# Fitting a nanobody to 6-carboxy-5,6,7,8-tetrahydropterin synthase

How do you cover a greasy patch of protein while satisfying the charges and backbone groups around it? That is our problem at this site on bacterial 6-carboxy-5,6,7,8-tetrahydropterin synthase. A helix offers leucine and methionine beside glutamate and lysine, while a neighbouring loop presents aspartates and serines, all of which need partners if water is pushed aside.

Here is the target: MKRLYTISTEVHFSASHSLRGYDGGCARVHGHNWVLRVYYEFTSLDSSGLTIDYGLLKEMVEKVIMPVFDHRHINDIEPFDRINPTSENIAAEIFRMCKENISFPNGELMVVELWETPTDMVRYSEEEE

And here is our starting nanobody: QLQLVESGGGLVQAGGSMRLSCAASGSVDVYAMGWHRQAPGKQRELVAAIQFDYTYYDDSVKGRFTISRDNTKNTVYLQMNSLKVEDTAVYYCARFGYPGRQSTKYWGQGTQVTVSS

Predicted starting complex, target first:
């Protein structure tokens, strides 16, 4: 039997964006209190029965995300100076950033969830071929 | 109350090496342990961490710094090689809380590392 453990943590940032090529409110600059949730899947535990300390994981994710997005206008941040900063595109970029900067020998980033509002979110994942 | 006491800091020339120690008044082997630094005018940032056999390094120090621990002495180490002026900071040892209670983290008082050119 193979056991899998999924650990998540949540990071909050405030940032503004506008969507190019749209009419109405989305086309104007507006801000959100974004909530990011990341999910890492582990295949083993340490001798204390733990995957990764939740606080450590949160700090690692914050170190990747906060300097880039918090208190920023997302349209000014690469690649969003060229790509519309939709929740979908932001989630995919965050996934890439976390995957490149955080690694575990027994764990893998599986999913990011990005909440644009308290009720609206996108879930982004990638599958290997 | 758990106490963490850092030592080993001081003045060093760029390109040099230094080893920091963090002595804990209690067990550290079951906890994630970290080294953070705070340069003048900047926020405290995670530099390296260790949990059992997992180690983490910030990109700015990867390949130059090594975290390790000796559980029999309740001590965590940071070996710093190829030091740069940019590494100048107060270095803090931290013990992360037990998983599920993230708000409980213990800090040492810090040790100054000054890298001169």
């Amino acid at each position: 039997m193979k056991r899998l453990y999924t650990i998540s943590t949540e990071v909050h940032f405030s940032a503004s964006h506008s969507l190019r090529g749209y009419d109405g409110g989305c086309a104007r600059v507006h801000g959100h209190n974004w909530v990011l949730r990341v999910y890492y899947e582990f295949t083993s535990l340490d001798s204390s029965g733990l995957t990764i300390d939740y606080g450590l994981l949160k700090e690692m994710v914050e170190k990747v995300i906060m300097p880039v997005f918090d208190h920023r206008h997302i349209n000014d941040i690469e690649p969003f100076d060229r790509i519309n900063p939709t929740s979908e595109n932001i989630a995919a970029e965050i996934f890439r950033m976390c995957k490149e900067n955080i690694s575990f020998p027994n764990g893998e980033l599986m999913v990011v969830e990005l909440w644009e509002t308290p009720t609206d979110m996108v879930r982004y994942s990638e599958e290997e071929e | 109350q758990l106490q963490l006491v850092e030592s080993g800091g001081g003045l060093v020339q760029a390109g040099g090496s230094m080893r920091l120690s963090c002595a804990a008044s209690g067990s550290v082997d079951v906890y994630a342990m970290g080294w953070h630094r705070q340069a003048p005018g900047k926020q405290r940032e995670l530099v390296a961490a260790i949990q059992f056999d997992y180690t983490y390094y910030d990109d700015s120090v990867k390949g130059r710094f090594t975290i390790s621990r000796d559980n029999t002495k309740n001590t965590v180490y940071l070996q710093m090689n190829s030091l740069k002026v940019e590494d100048t900071a107060v270095y803090y040892c931290a013990r992360f809380g037990y998983p599920g209670r993230q708000s409980t983290k213990y800090w040492g008082q810090g040790t100054q590392v000054t890298v001169s050119s």

The structures we will discuss come from a model, and every effect on binding is computed from them, with nothing measured. Residues are numbered sequentially along each chain, not by an antibody scheme. Each mutant carries one swap and is compared with the design it is made from, the current lead.

## 1. Q51→N

We begin in CDR2, where Q51 hydrogen-bonds to target D46 and the backbone of T51 and D53, and rests against I52 and D53. With asparagine, predicted affinity falls sharply. The model finds no reliable pose. Asparagine keeps the amide but is one carbon shorter, so it probably cannot span the same partners.

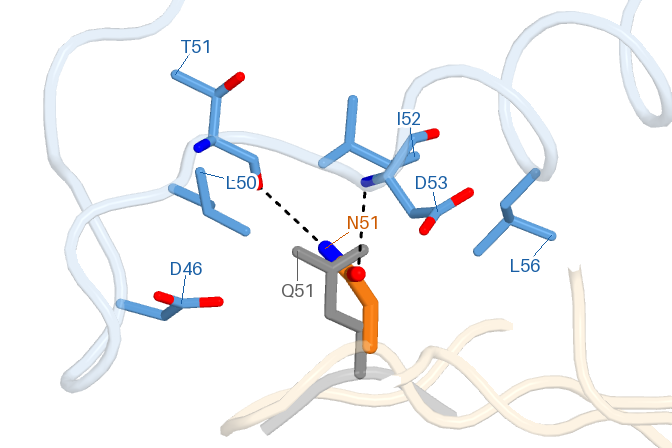
Q51→N, with the old side chain gray, the new one orange, and target D46, L50, T51, I52, D53 and L56 blue. These views use one predicted model apiece and draw its polar contacts as dashes; the text follows the consensus of the predictions, so the two can differ.

## 2. F96→M

In CDR3, F96 lies against G55, L56 and E59 of the target helix. The methionine mutant ranks far lower. Its placement is too uncertain to read contacts from, but a flexible chain may be a poor substitute for a flat ring over the surface that glycine leaves open.

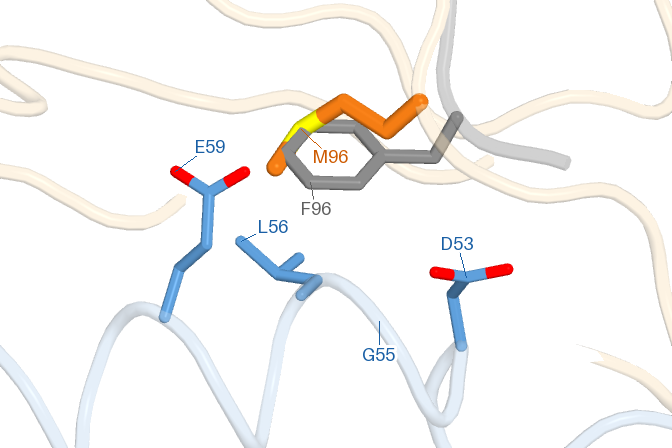
F96→M beside target D53, G55, L56 and E59.

## 3. A32→H

Now take A32 in CDR1, which touches target D53 and L56. Histidine here greatly reduces predicted binding. No dependable pose emerges, and the likely trouble is an imidazole ring in a space suited to a methyl group.

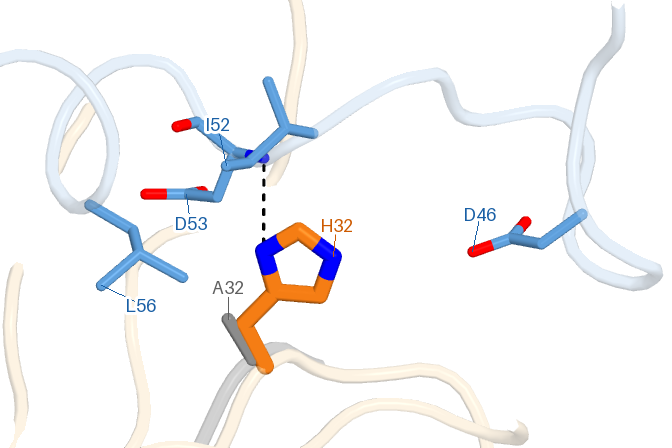
A32→H with target D46, I52, D53 and L56.

## 4. F52→D

Back in CDR2, F52 leans on the target's loop residues D46 and S47. Swap in aspartate, and predicted affinity rises, giving us a new current lead. D52 still touches D46 and now hydrogen-bonds to both the side chain and backbone of S47. Notice that two negative charges end up close together. The hydrogen bonds presumably outweigh that repulsion. Elsewhere, binder H36 gains packing against target E59, while binder Q51 loses its packing against D53.

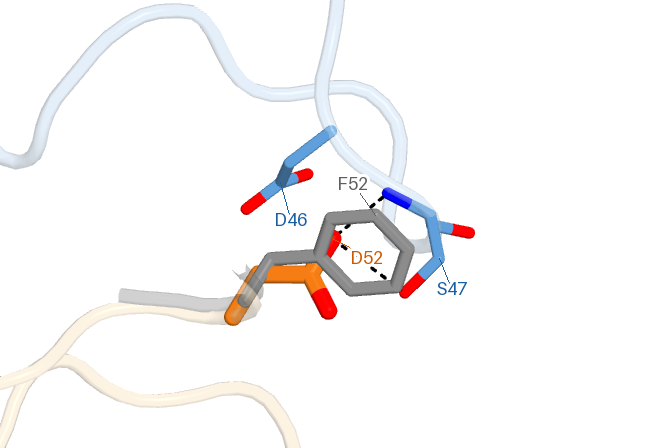
F52→D next to target D46 and S47.

## 5. D52→L

Suppose that aspartate, bonded to target S47 and close to D46, becomes leucine. The mutant is inferior by the score, so D52 stays. Leucine touches only D46. It removes the like charge but also the hydrogen bonds, supporting the idea that this spot rewards a polar partner for the serine.

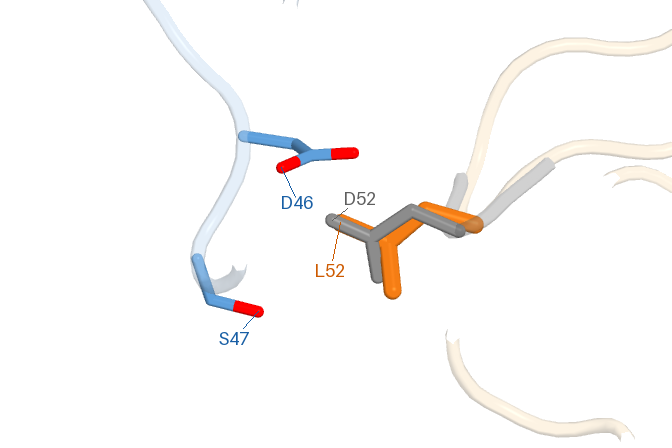
D52→L next to target D46 and S47.

## 6. Q51→Y

In the current lead, Q51 bonds to target D46 and the D53 backbone and contacts I52. Tyrosine ranks far lower. The model cannot place this mutant with confidence, perhaps because the ring is too bulky and rigid to fit along the loop.

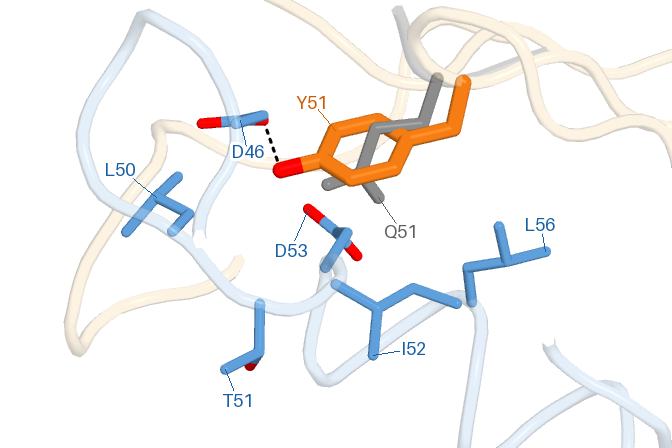
Q51→Y among target D46, L50, T51, I52, D53 and L56.

## 7. A49→R

A49 of CDR2 sits against target L56. When it becomes arginine, predicted affinity falls steeply. We have no trustworthy pose, though a long, charged side chain would plausibly crowd this hydrophobic contact and be costly to bury.

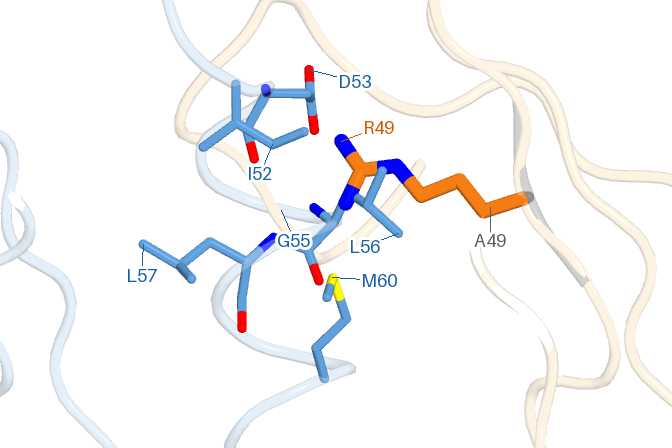
A49→R, with the mutant laid onto the earlier design's pose, near target I52, D53, L56 and M60.

## 8. Y56→L

Binder Y56, also in CDR2, covers target M60. With leucine in its place, predicted binding is much reduced. Yet the leucine still reaches M60 and adds target L56, so the contacts alone do not explain the drop. Methionine may simply pair better with a broad aromatic face.

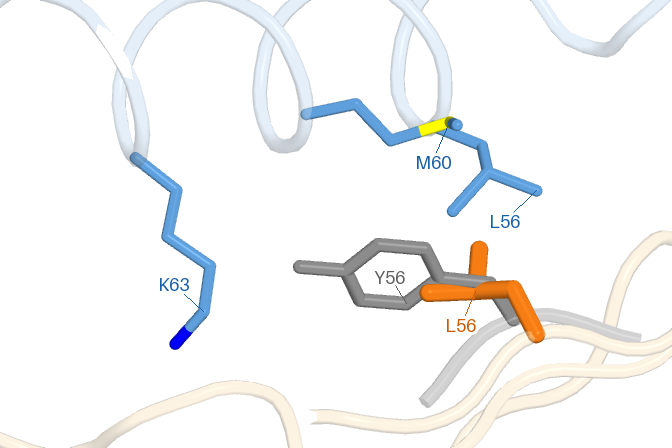
Binder Y56→L with target L56, M60 and K63.

## 9. S103→T

The binder's S103, in CDR3, only grazes target Y54 and G55. Threonine leaves predicted binding essentially unchanged, and the current lead keeps serine. The new side chain makes no consistent target contact, so its extra methyl probably has little to act on.

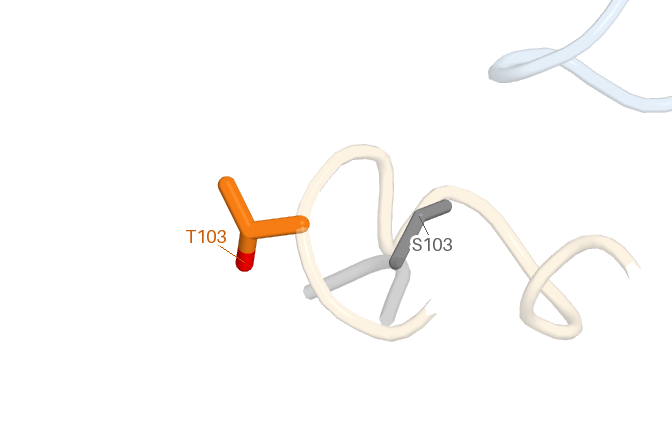
Binder S103→T, with the old binder laid onto the new pose and no target residue near enough to draw.

## 10. F96→V

We return to binder F96, now in contact with target D53, G55, L56 and E59. The valine mutant is far inferior by the score. Valine holds G55 and L56 but loses D53 and E59, although binder Q51 regains packing against D53. Taken with methionine, this suggests that hydrophobicity is not enough without the ring's shape and reach.

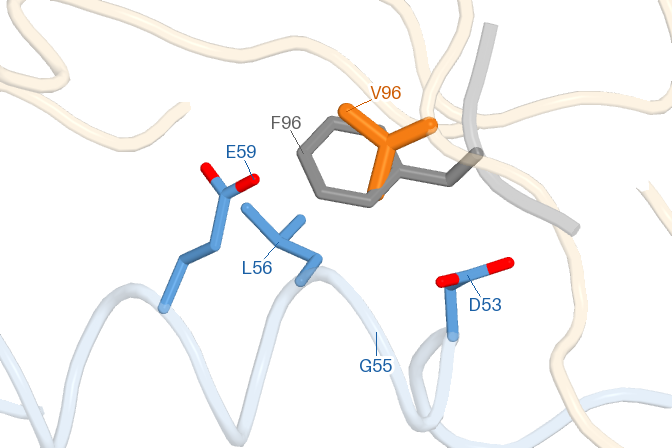
F96→V beside target D53, G55, L56 and E59.

## 11. Q51→H

What about histidine for Q51, the binder's link to target D46, I52 and the D53 backbone? Predicted affinity falls a long way, and the pose is unresolved. Histidine can form hydrogen bonds, as can asparagine and tyrosine, so what seems to matter is exactly where glutamine places its donor and acceptor.

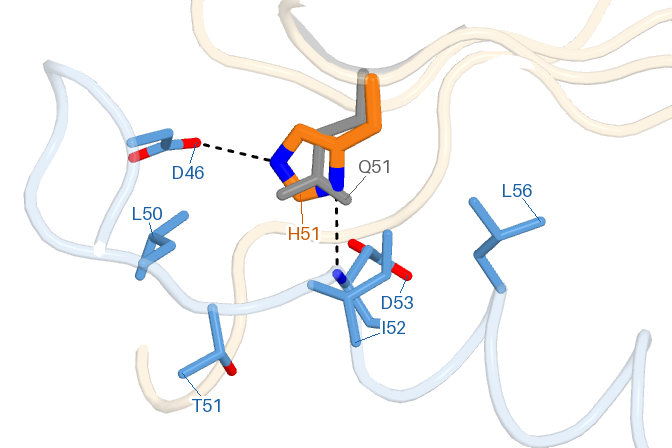
Q51→H among target D46, L50, T51, I52, D53 and L56.

## 12. Y54→T

Binder Y54, in CDR2, nestles against target I52, F104 and P105 and hydrogen-bonds to the backbone of target S103. The threonine mutant ranks much lower. Of those contacts only P105 survives, and a bond from the backbone of binder L46 to target K63 also disappears. Threonine is apparently too short to bridge the two target loops.

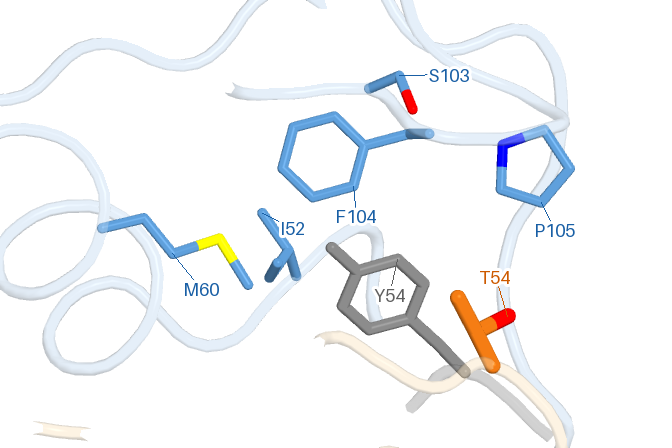
Binder Y54→T with target I52, M60, S103, F104 and P105.

## 13. V30→G

V30 in CDR1 rests on target S48, and glycine removes its side chain altogether. Predicted binding is improved, and this mutant becomes the current lead. G30 only brushes target S48 and L50, and binder H36 loses its packing against E59. These contacts do not account for the gain, though a more flexible backbone might let CDR1 settle more comfortably.

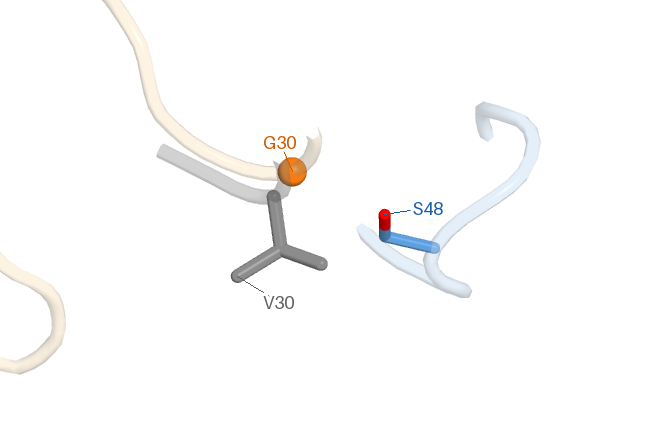
V30→G next to target S48.

## 14. A32→Y

With G30 in place, binder A32 contacts target D53. Swapping it for tyrosine reduces predicted binding severely. The tyrosine bonds to the target's T51 backbone and touches I52, D53 and L56. The binder also gains a G30 backbone bond to S48 and Q51 packing against D46. But Q51 loses target I52 and its bond to the D53 backbone, and binder D52 no longer packs against D46. The ring seems to win its contacts by disturbing more valuable ones.

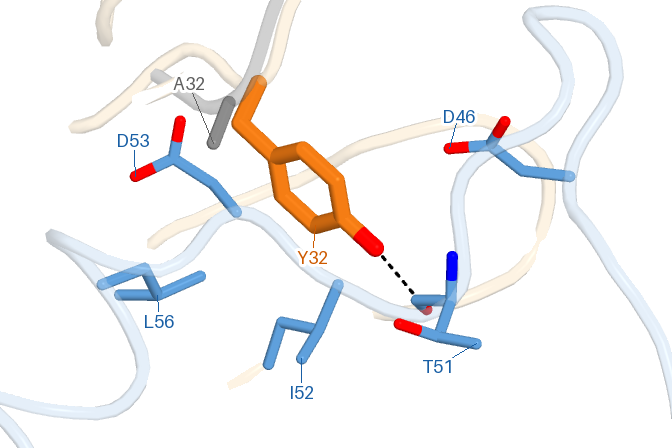
A32→Y with target D46, T51, I52, D53 and L56.

## 15. Y54→H

Next, histidine replaces binder Y54, which still meets target I52, F104, P105 and the S103 backbone. By the score, this mutant is greatly inferior. Histidine retains only P105, while binder H36 recovers its packing against target E59. Like threonine, the smaller ring probably lacks the length to serve both loops.

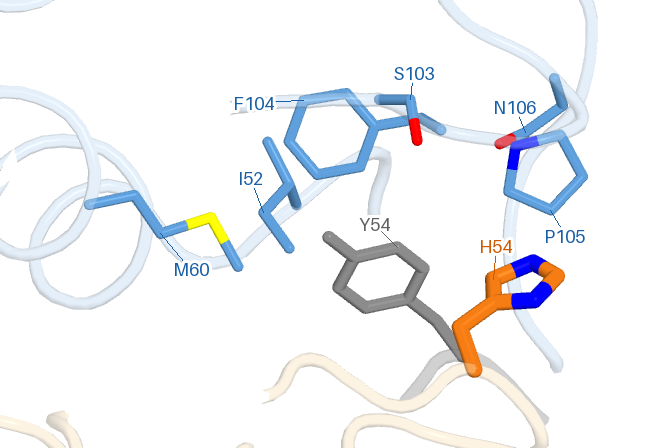
Binder Y54→H with target I52, M60, S103, F104, P105 and N106.

## 16. P99→S

P99 in CDR3 makes glancing contact with target Y54. The serine mutant ranks higher and takes over as the current lead. S99 itself only skims target D53, Y54 and G55. However, binder Y98 gains a backbone-to-backbone hydrogen bond with target Y54, and binder Q51 bonds to the T51 backbone again. Releasing proline's constraint likely lets the neighbouring backbone line up with the target.

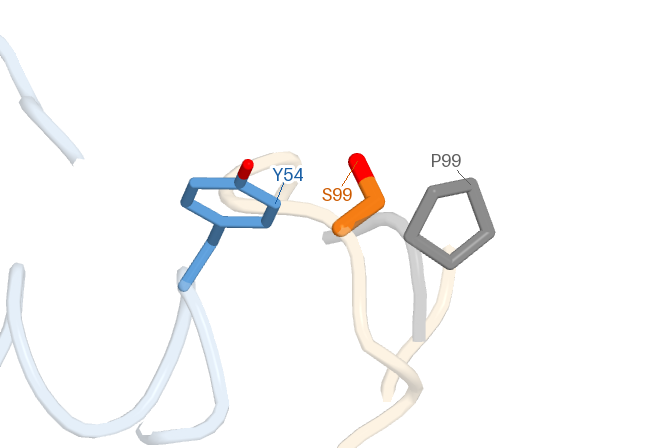
P99→S next to target Y54.

## What this target wants

The best design overall combines F52→D, V30→G and P99→S. It ranks far higher than the start, and its interface is predicted with confidence.

Here is its sequence: QLQLVESGGGLVQAGGSMRLSCAASGSVDGYAMGWHRQAPGKQRELVAAIQDDYTYYDDSVKGRFTISRDNTKNTVYLQMNSLKVEDTAVYYCARFGYSGRQSTKYWGQGTQVTVSS

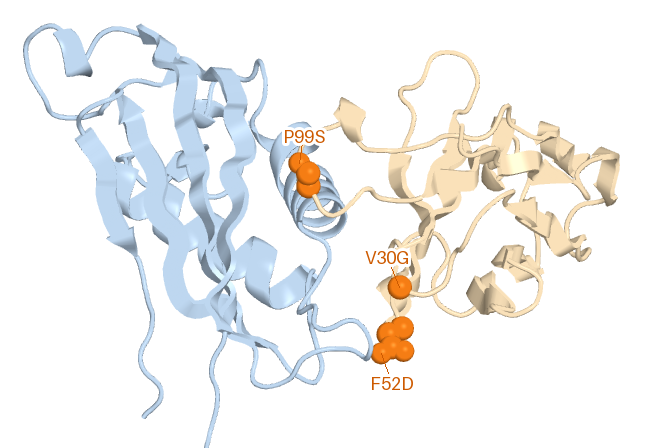
The whole final complex, with the target pale blue, the binder pale orange and the side chains that differ from the start as orange spheres.

So what do the predictions favor? Along the target's acidic loop, they favor glutamine at binder position 51, reaching D46 and the backbone of T51 and D53, and aspartate at 52, bonding to S47. They also favor three aromatic side chains on the binder: Y54 bridging target I52 and the S103 to P105 loop, Y56 over M60, and F96 across the helix at G55 and L56.

Around this core, binder E45 and D58 form salt bridges with target K63, while binder K105 and H36 engage target E59. None of these is swapped, so their individual worth is untested.

The predictions prefer small residues at binder positions 32 and 49, where alanine outranks every bulky replacement tried, and glycine at 30 and serine at 99, probably for backbone freedom. They argue against reshaping Q51, trimming the aromatics, putting a hydrophobic residue at 52, or adding bulk whose new contacts come at the expense of CDR2's hold on the acidic loop.